Researcher: A tryptophan on a strand, with acidic residues close by in the sequence, marks this site on a DUF3024 domain-containing protein from Vibrio.

The target sequence is: MSVSQMAIGRLYKSIELLCGQRNANVSVELGKCLYEPLEDGIELYQAHFLLDSQHSEYTSPVAKISYDSQSQLWQFYVPKSGDDELTWVPYQALPTTNNLENILDLLESDPSGCFWS

The starting nanobody is: QVQLVESGGGLVQAGGSLRLSCAASGATSGRGLMTWFRQAPGKEREFVAAVMASGGMATYLPSVKGRFTISRDNAKNTVYLQMSSLKPEDTAVYYCGGFAYSPDDPNKLRKYWGQGTQVTVSS

Here is the predicted structure of the unmutated complex.
Amino acid sequence: MSVSQMAIGRLYKSIELLCGQRNANVSVELGKCLYEPLEDGIELYQAHFLLDSQHSEYTSPVAKISYDSQSQLWQFYVPKSGDDELTWVPYQALPTTNNLENILDLLESDPSGCFWS
Amino acid sequence: QVQLVESGGGLVQAGGSLRLSCAASGATSGRGLMTWFRQAPGKEREFVAAVMASGGMATYLPSVKGRFTISRDNAKNTVYLQMSSLKPEDTAVYYCGGFAYSPDDPNKLRKYWGQGTQVTVSS
Repeated sequence: MSVSQMAIGRLYKSIELLCGQRNANVSVELGKCLYEPLEDGIELYQAHFLLDSQHSEYTSPVAKISYDSQSQLWQFYVPKSGDDELTWVPYQALPTTNNLENILDLLESDPSGCFWS
Repeated sequence: QVQLVESGGGLVQAGGSLRLSCAASGATSGRGLMTWFRQAPGKEREFVAAVMASGGMATYLPSVKGRFTISRDNAKNTVYLQMSSLKPEDTAVYYCGGFAYSPDDPNKLRKYWGQGTQVTVSS
């Protein structure tokens, strides 16, 4: 198993645990943490149970995490939403890291309150 | 360009069943998160169910949990909503939607919605 494959495997397990813990503790109004596996990473979403009257959408993007095998760095992105599209842009406080736990800690603690709304 | 087409709606008596389909077509993968919403006349749009592209995890509006099942057929690039024990309160236009990758930028996703399919549950 390559270094890249092991890194992605660690990511999937870590996100599964993070989402599982959040989903066990989150009220209905905050919605449910979901993820989409990628070839080189993962995208996080939140599915909301209450209607947002402004947008008619009950899913919102949370974050994207990818692994660059050449640099051996994790890349951490946050959503920038437009009318009919979503762009993942680097998270300014920690755009890259060699330690996945740094990203997981930020997602868990949500110090600016912007990941899980 | 991705297109989402819902089908399978219709008129059914209370207690009945329907299976809705949401087929994705176009150049992009249908691997984004897929969601079913519904909207009854004069009401706001309501989340019903969501499923990941992998088909592993799904979540449901509490009032439909146990009655509705969302699933995915990767070979057909299609998401289904199996509805059973239908109630008049389930009457609505059902839409599928989600995000799909743009083929020209791995960091760009486009939002997509279908045109909807009418479900009418008579008492």

Modeller: Every structure and every effect on binding here is a computed prediction, and none is measured. Numbering runs sequentially along each chain, without an antibody scheme.

Researcher: What happens with G56L in CDR2 and K111R in CDR3?

Modeller: The starting nanobody has no reliable placement, so the old contacts are unknown. The pair is predicted to strengthen binding, and the variant becomes the parent sequence, on which further replacements are made. L56 rests against target P37, while R111 forms a salt bridge with target E57 and a backbone hydrogen bond with D84. Either the added nonpolar surface or the charge pairing could be responsible.

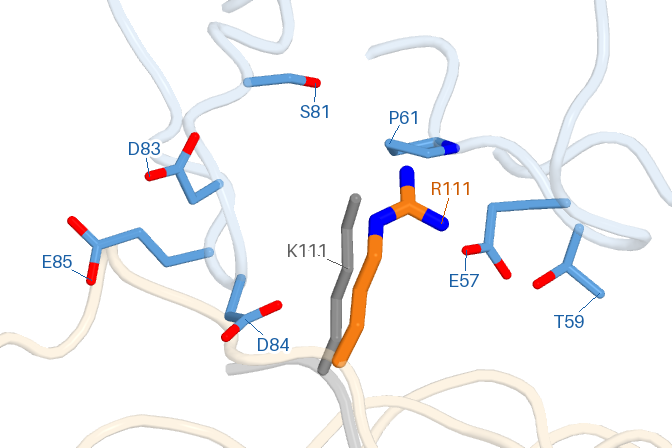
K111R is shown with target E57, T59, P61 and D84, with the old side chain gray, the new one orange and target residues blue. In every panel, a dashed line is a polar contact in that particular model; the text goes by what most predictions agree on, which may be fewer bonds.

Researcher: And M52F, Y101R, L109Y and R111K together?

Modeller: M52 covers target L34, Y35, E36 and Y45, and Y101 hydrogen-bonds to target E43. L109 lies against target L86 and W88, and R111 pairs with E57. The variant is a poorer predicted binder. It has no dependable docked position, so the cause stays open.

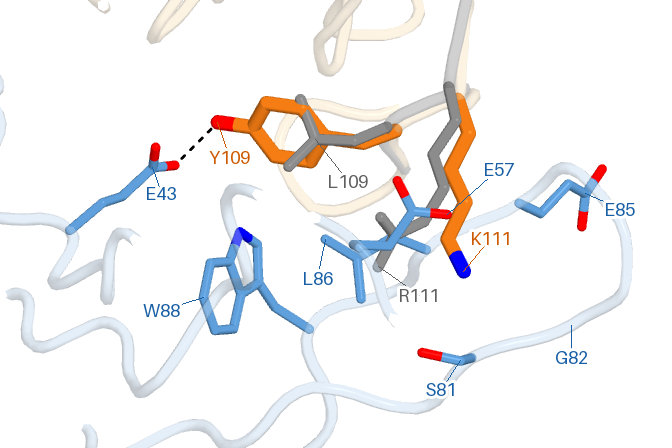
L109Y and R111K appear with target E43, E57, L86 and W88.

Researcher: What about Y101W and N107L in CDR3?

Modeller: Y101 bonds to target E43, while N107 hydrogen-bonds to target K64 and the backbone of W88. This variant is expected to be a weaker binder. Its placement is uncertain, and neither replacement can be blamed alone.

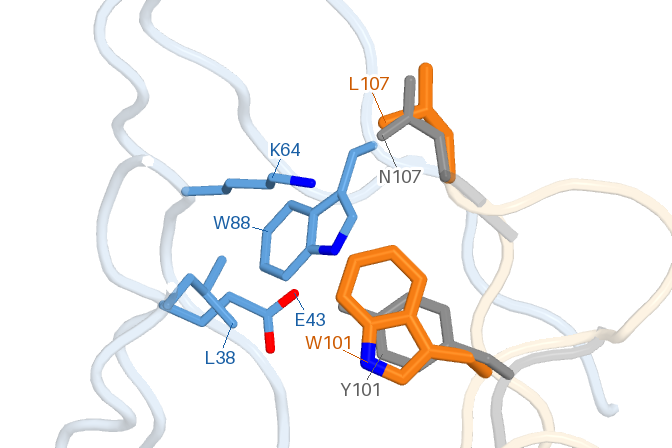
N107L and Y101W are drawn with target L38, E43, K64 and W88.

Researcher: How do T59F and K108R fare?

Modeller: The nanobody's T59, in CDR2, touches target K32 and L34, and K108 forms a salt bridge with target E85. The pair is predicted to weaken binding greatly, leaving no clear complex. Arginine keeps the charge, so the bulky phenylalanine is a plausible but unproven cause.

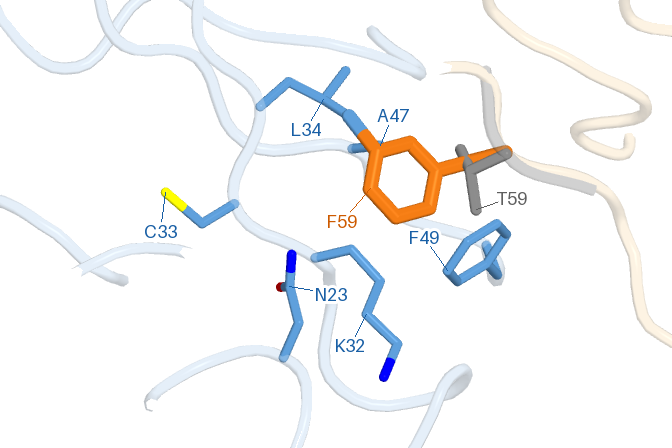
Nanobody T59F is shown with target K32, L34, A47 and F49.

Researcher: Suppose K108R comes with N107R instead.

Modeller: These replace the residues meeting target E85, and K64 and W88, respectively. The result is a poorer predicted binder with no settled position. An arginine near target K64 might be repelled, though no contact shows this.

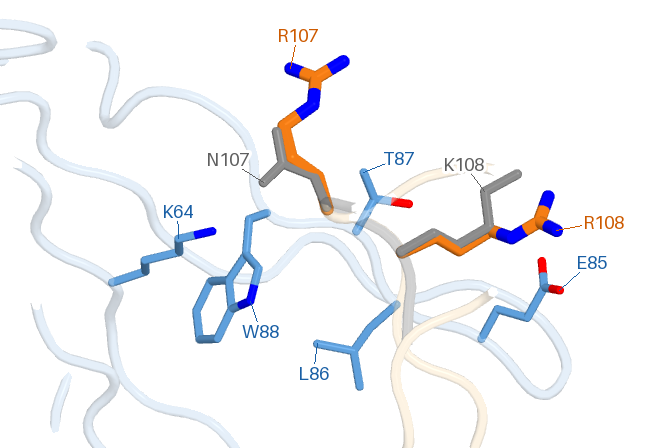
N107R and K108R appear beside target K64, E85 and W88.

Researcher: What do A53V, Y101F, N107V and L109I do?

Modeller: The backbone of A53 bonds to target E36. Y101 and N107 bond to target E43 and K64, and L109 contacts L86 and W88. The variant is expected to be a much weaker binder and cannot be placed reliably. Removing the tyrosine hydroxyl and asparagine amide may contribute, since their substitutes cannot make side-chain hydrogen bonds.

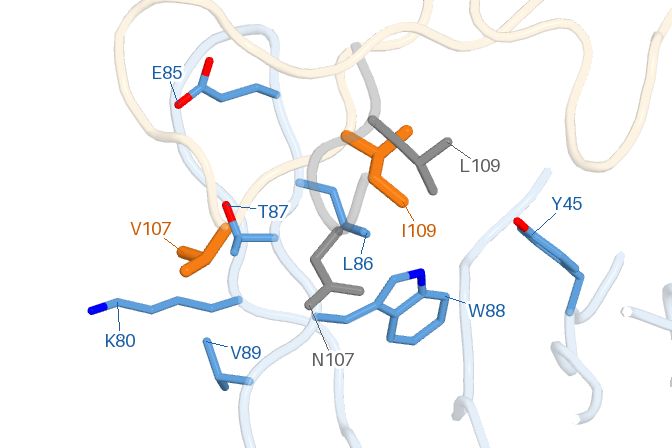
N107V and L109I are laid onto the parent's pose, near target Y45, L86 and W88.

Researcher: And R31N, L56F, K108G and R110H?

Modeller: R31 in CDR1 has no consistent partner, L56 touches target P37, and both K108 and R110 pair with target E85. This is a far poorer predicted binder, without a trustworthy arrangement. Losing the positive charges around E85 is one likely cost.

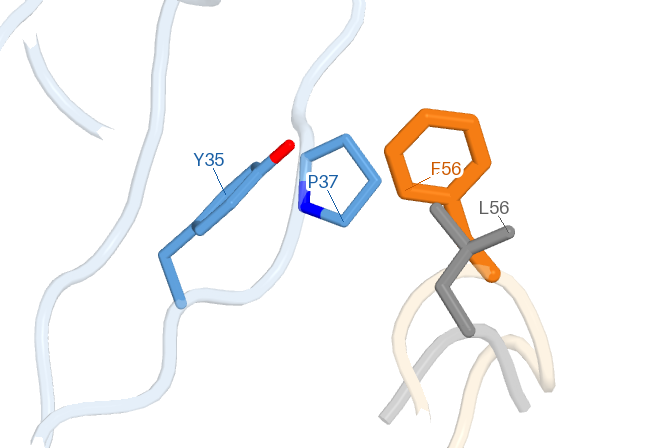
L56F is drawn with target Y35 and P37.

Researcher: What comes of L33K with L109V?

Modeller: L33 in CDR1 sits against target L34, Y45 and T59, and L109 against target L86 and W88. The replacements are predicted to weaken binding sharply. No reliable complex emerges, but a charge on one largely nonpolar patch and a shorter side chain on another could both hurt.

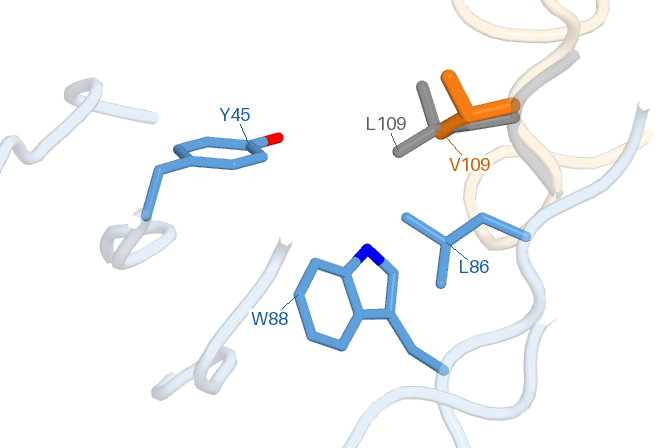
L109V is shown with target Y45, L86 and W88.

Researcher: How about R31F, L33V, L109Y and R111K?

Modeller: R31 lacks a steady contact, the leucines occupy those same patches, and R111 pairs with target E57. A much weaker binder is expected. With its position unresolved, contacts cannot explain why.

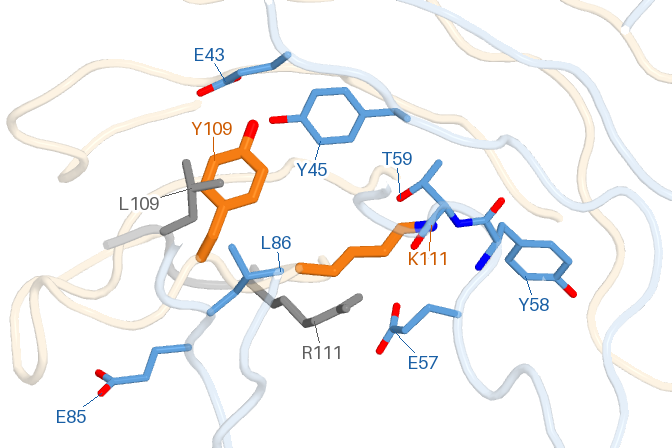
L109Y and R111K are overlaid on the parent's pose, with target E43, Y45, E57 and L86.

Researcher: What about L33I and A53G?

Modeller: L33 touches target L34, Y45 and T59, and A53 makes its backbone bond to target E36. The variant is a better predicted binder and becomes the parent sequence. I33 keeps target Y45 and T59, while G53 only grazes E36. Elsewhere, Y101 gains a hydrogen bond and packing with target W88, N107 loses its packing there, and L109 reaches target P61. The replaced residues themselves lose contacts, so the benefit may come from how the loops settle.

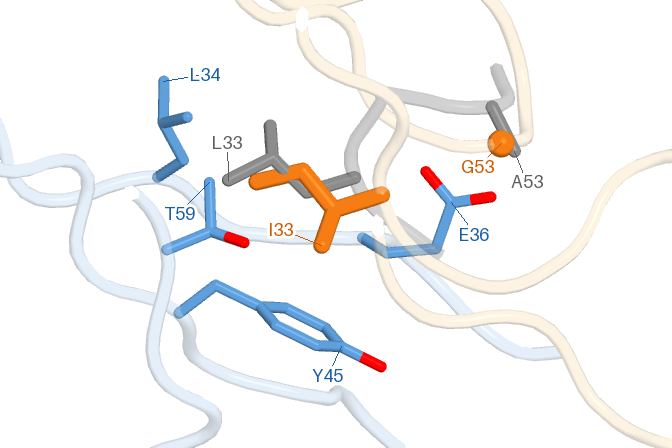
L33I and A53G appear with target L34, E36, Y45 and T59.

Researcher: And I33W with S54T?

Modeller: I33 lies on target Y45 and T59, and S54 holds target E36 through backbone and side-chain hydrogen bonds. The pair is predicted to weaken binding substantially. W33 reaches target L34 and Y35 but leaves T59, and T54 loses the bonds to E36. The large ring may shift the loops, or threonine's extra methyl may spoil the bonding geometry.

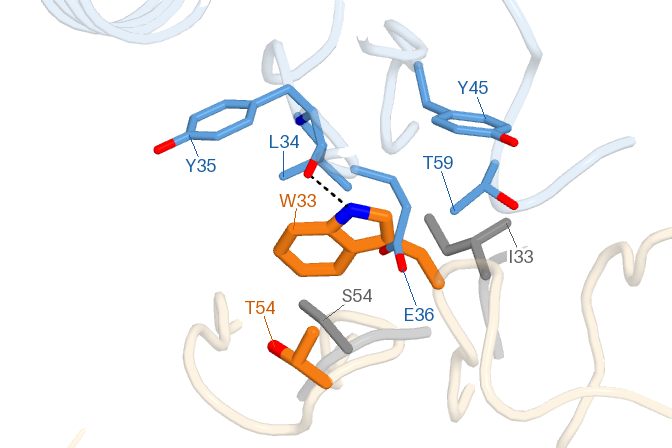
I33W and S54T are drawn with target L34, Y35, E36, Y45 and T59.

Researcher: What happens with A50L and L109K?

Modeller: A50 in CDR2 just brushes target L34 and T59, while L109 rests on target P61 and W88. This variant is a far poorer predicted binder. L50 meets target L34, and K109 bonds to target Y45 and forms a salt bridge with E43. However, nanobody R31 loses the bridge it makes to E43 in the parent sequence. The lysine may merely displace an existing partner while sacrificing nonpolar packing.

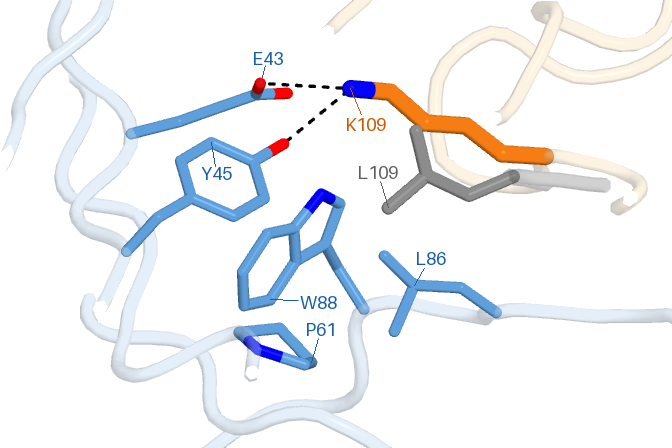
L109K is shown among target E43, Y45, P61, L86 and W88.

Researcher: How do R31L, G53T, G98D and L109G fare?

Modeller: R31 touches target L38 and pairs with E43, G53 and G98 skim target E36 and T59, and L109 contacts P61 and W88. The variant is expected to be a far weaker binder, with no credible placement. Stripping away both the salt bridge and the leucine side chain could contribute.

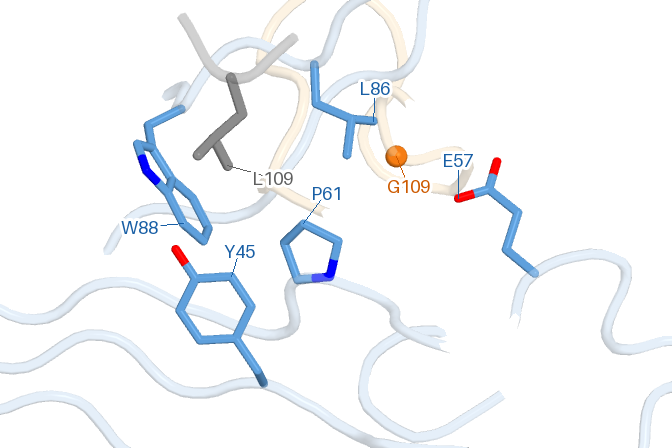
L109G is superimposed on the parent's pose, with target P61, L86 and W88.

Researcher: What does F99I do alone?

Modeller: F99 in CDR3 leans on target P61 and L86. The replacement is predicted to strengthen binding and joins the parent sequence. I99 lies along target T59, S60 and P61, and R111 gains a bond to the backbone of target T59, although N107 loses its bonds to target K64 and W88. The smaller, branched side chain probably lets the loop fit this strand more closely.

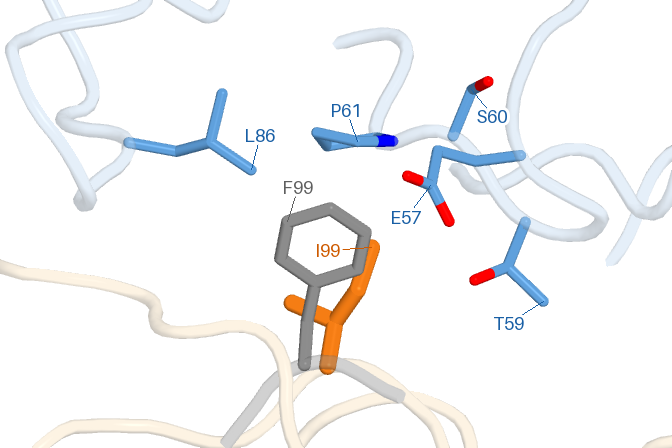
F99I appears with target T59, S60, P61 and L86.

Researcher: And G32V, T59N, G98H and R111A?

Modeller: G32 and G98 lightly touch target Y45 and T59, respectively. Nanobody T59 contacts target K32 and L34, and R111 pairs with target E57. Together they make a much poorer predicted binder whose position is undetermined. Crowding at the glycines or the lost arginine charge might explain it.

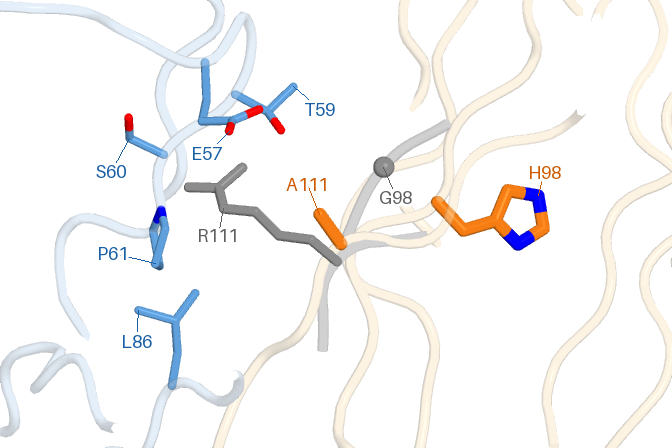
R111A and G98H are laid onto the parent's pose, beside target E57, T59 and P61.

Researcher: What about G32T, A100F, Y101R and N107L?

Modeller: G32 grazes target Y45, A100 has no stable partner, Y101 bonds to target E43 and W88, and N107 hardly reaches target L86, T87 and W88. The variant is expected to be a stronger binder and becomes the parent sequence.

T32 packs against target Y45 and hydrogen-bonds to it. R101 takes over the salt bridge to target E43 from R31, which also loses its unfavorable closeness to target K64. L107 nestles against target K64, Y77 and W88 and restores the backbone bond to W88, while F100 stays unengaged. No single replacement earns the credit. Y101R and N107L each appear earlier in poorer predicted binders, so their context probably matters.

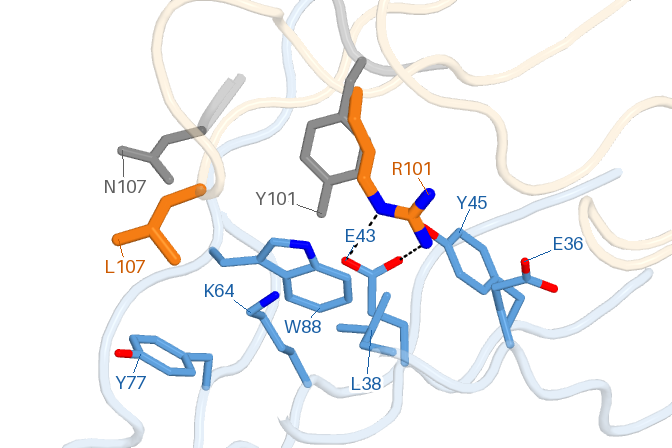
N107L and Y101R are drawn with target E43, K64, Y77 and W88.

Researcher: How does T32K compare?

Modeller: T32 has that packing and hydrogen bond with target Y45. Lysine there is predicted to weaken binding. Nanobody K32 forms a salt bridge with target E43, and R101 loses its own. The Y45 contact seems to be given up for a charge pair the nanobody already has.

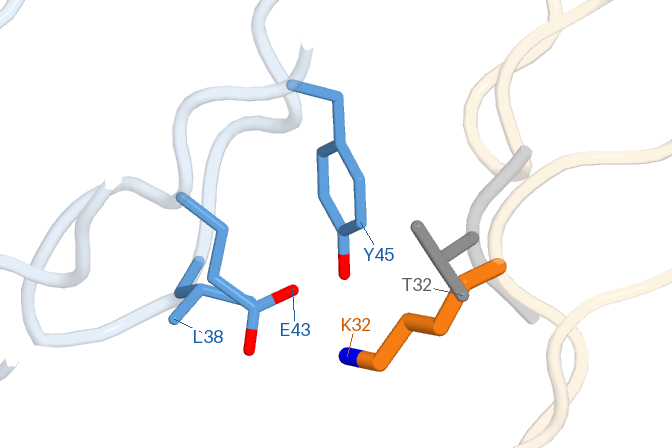
T32K is shown with target L38, E43 and Y45.

Researcher: And L109Y by itself?

Modeller: L109 fits among target P61, L86 and W88, with a backbone bond to L86. The variant is a far poorer predicted binder. Y109 keeps target L86 and W88 and adds a hydrogen bond to E43, but leaves P61, while nanobody T32 and I99 lose their packing against target Y45. Leucine's size and shape probably suit this spot, which also fits the variants carrying isoleucine, valine, lysine or glycine, though those include other replacements.

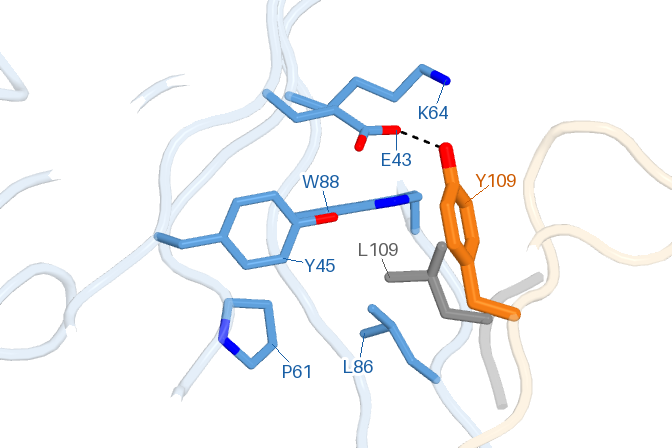
L109Y appears among target E43, Y45, P61, L86 and W88.

Researcher: Which design is best overall?

Modeller: It carries G32T, L33I, A53G, G56L, F99I, A100F, Y101R, N107L and K111R. It is expected to be a much stronger binder than the start, and its interface is predicted with confidence.

Its sequence is: QVQLVESGGGLVQAGGSLRLSCAASGATSGRTIMTWFRQAPGKEREFVAAVMGSGLMATYLPSVKGRFTISRDNAKNTVYLQMSSLKPEDTAVYYCGGIFRSPDDPLKLRRYWGQGTQVTVSS

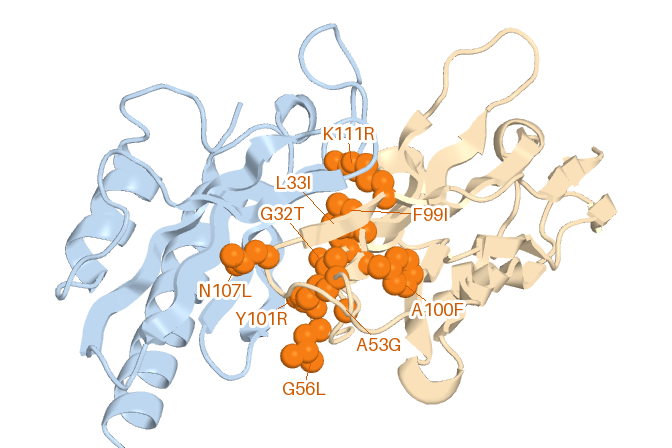
The whole final complex shows the target in pale blue and the nanobody in pale orange, with side chains that differ from the start as orange spheres.

Researcher: What does this target want from a binder?

Modeller: The predictions favor medium-sized aliphatic side chains at the center: leucines at nanobody positions 107 and 109 around target W88, supported by backbone hydrogen bonds, and isoleucines at 33 and 99 by target Y45, alongside a small hydrogen-bonding residue at 32. They favor basic partners for the target's glutamates, with R101 at E43, K108 and R110 at E85, and R111 at E57.

In CDR2, M52 and M57 cover target L34 and Y35, and S54 bonds to E36. Framework residues F37, R45 and F47 meet target Y58, though no variant tests them. The predictions argue against replacing L109, and against adding a positive charge that competes for target E43. Less directly, they disfavor bulky rings at nanobody positions 33 and 59 and removing the basic residues of CDR3.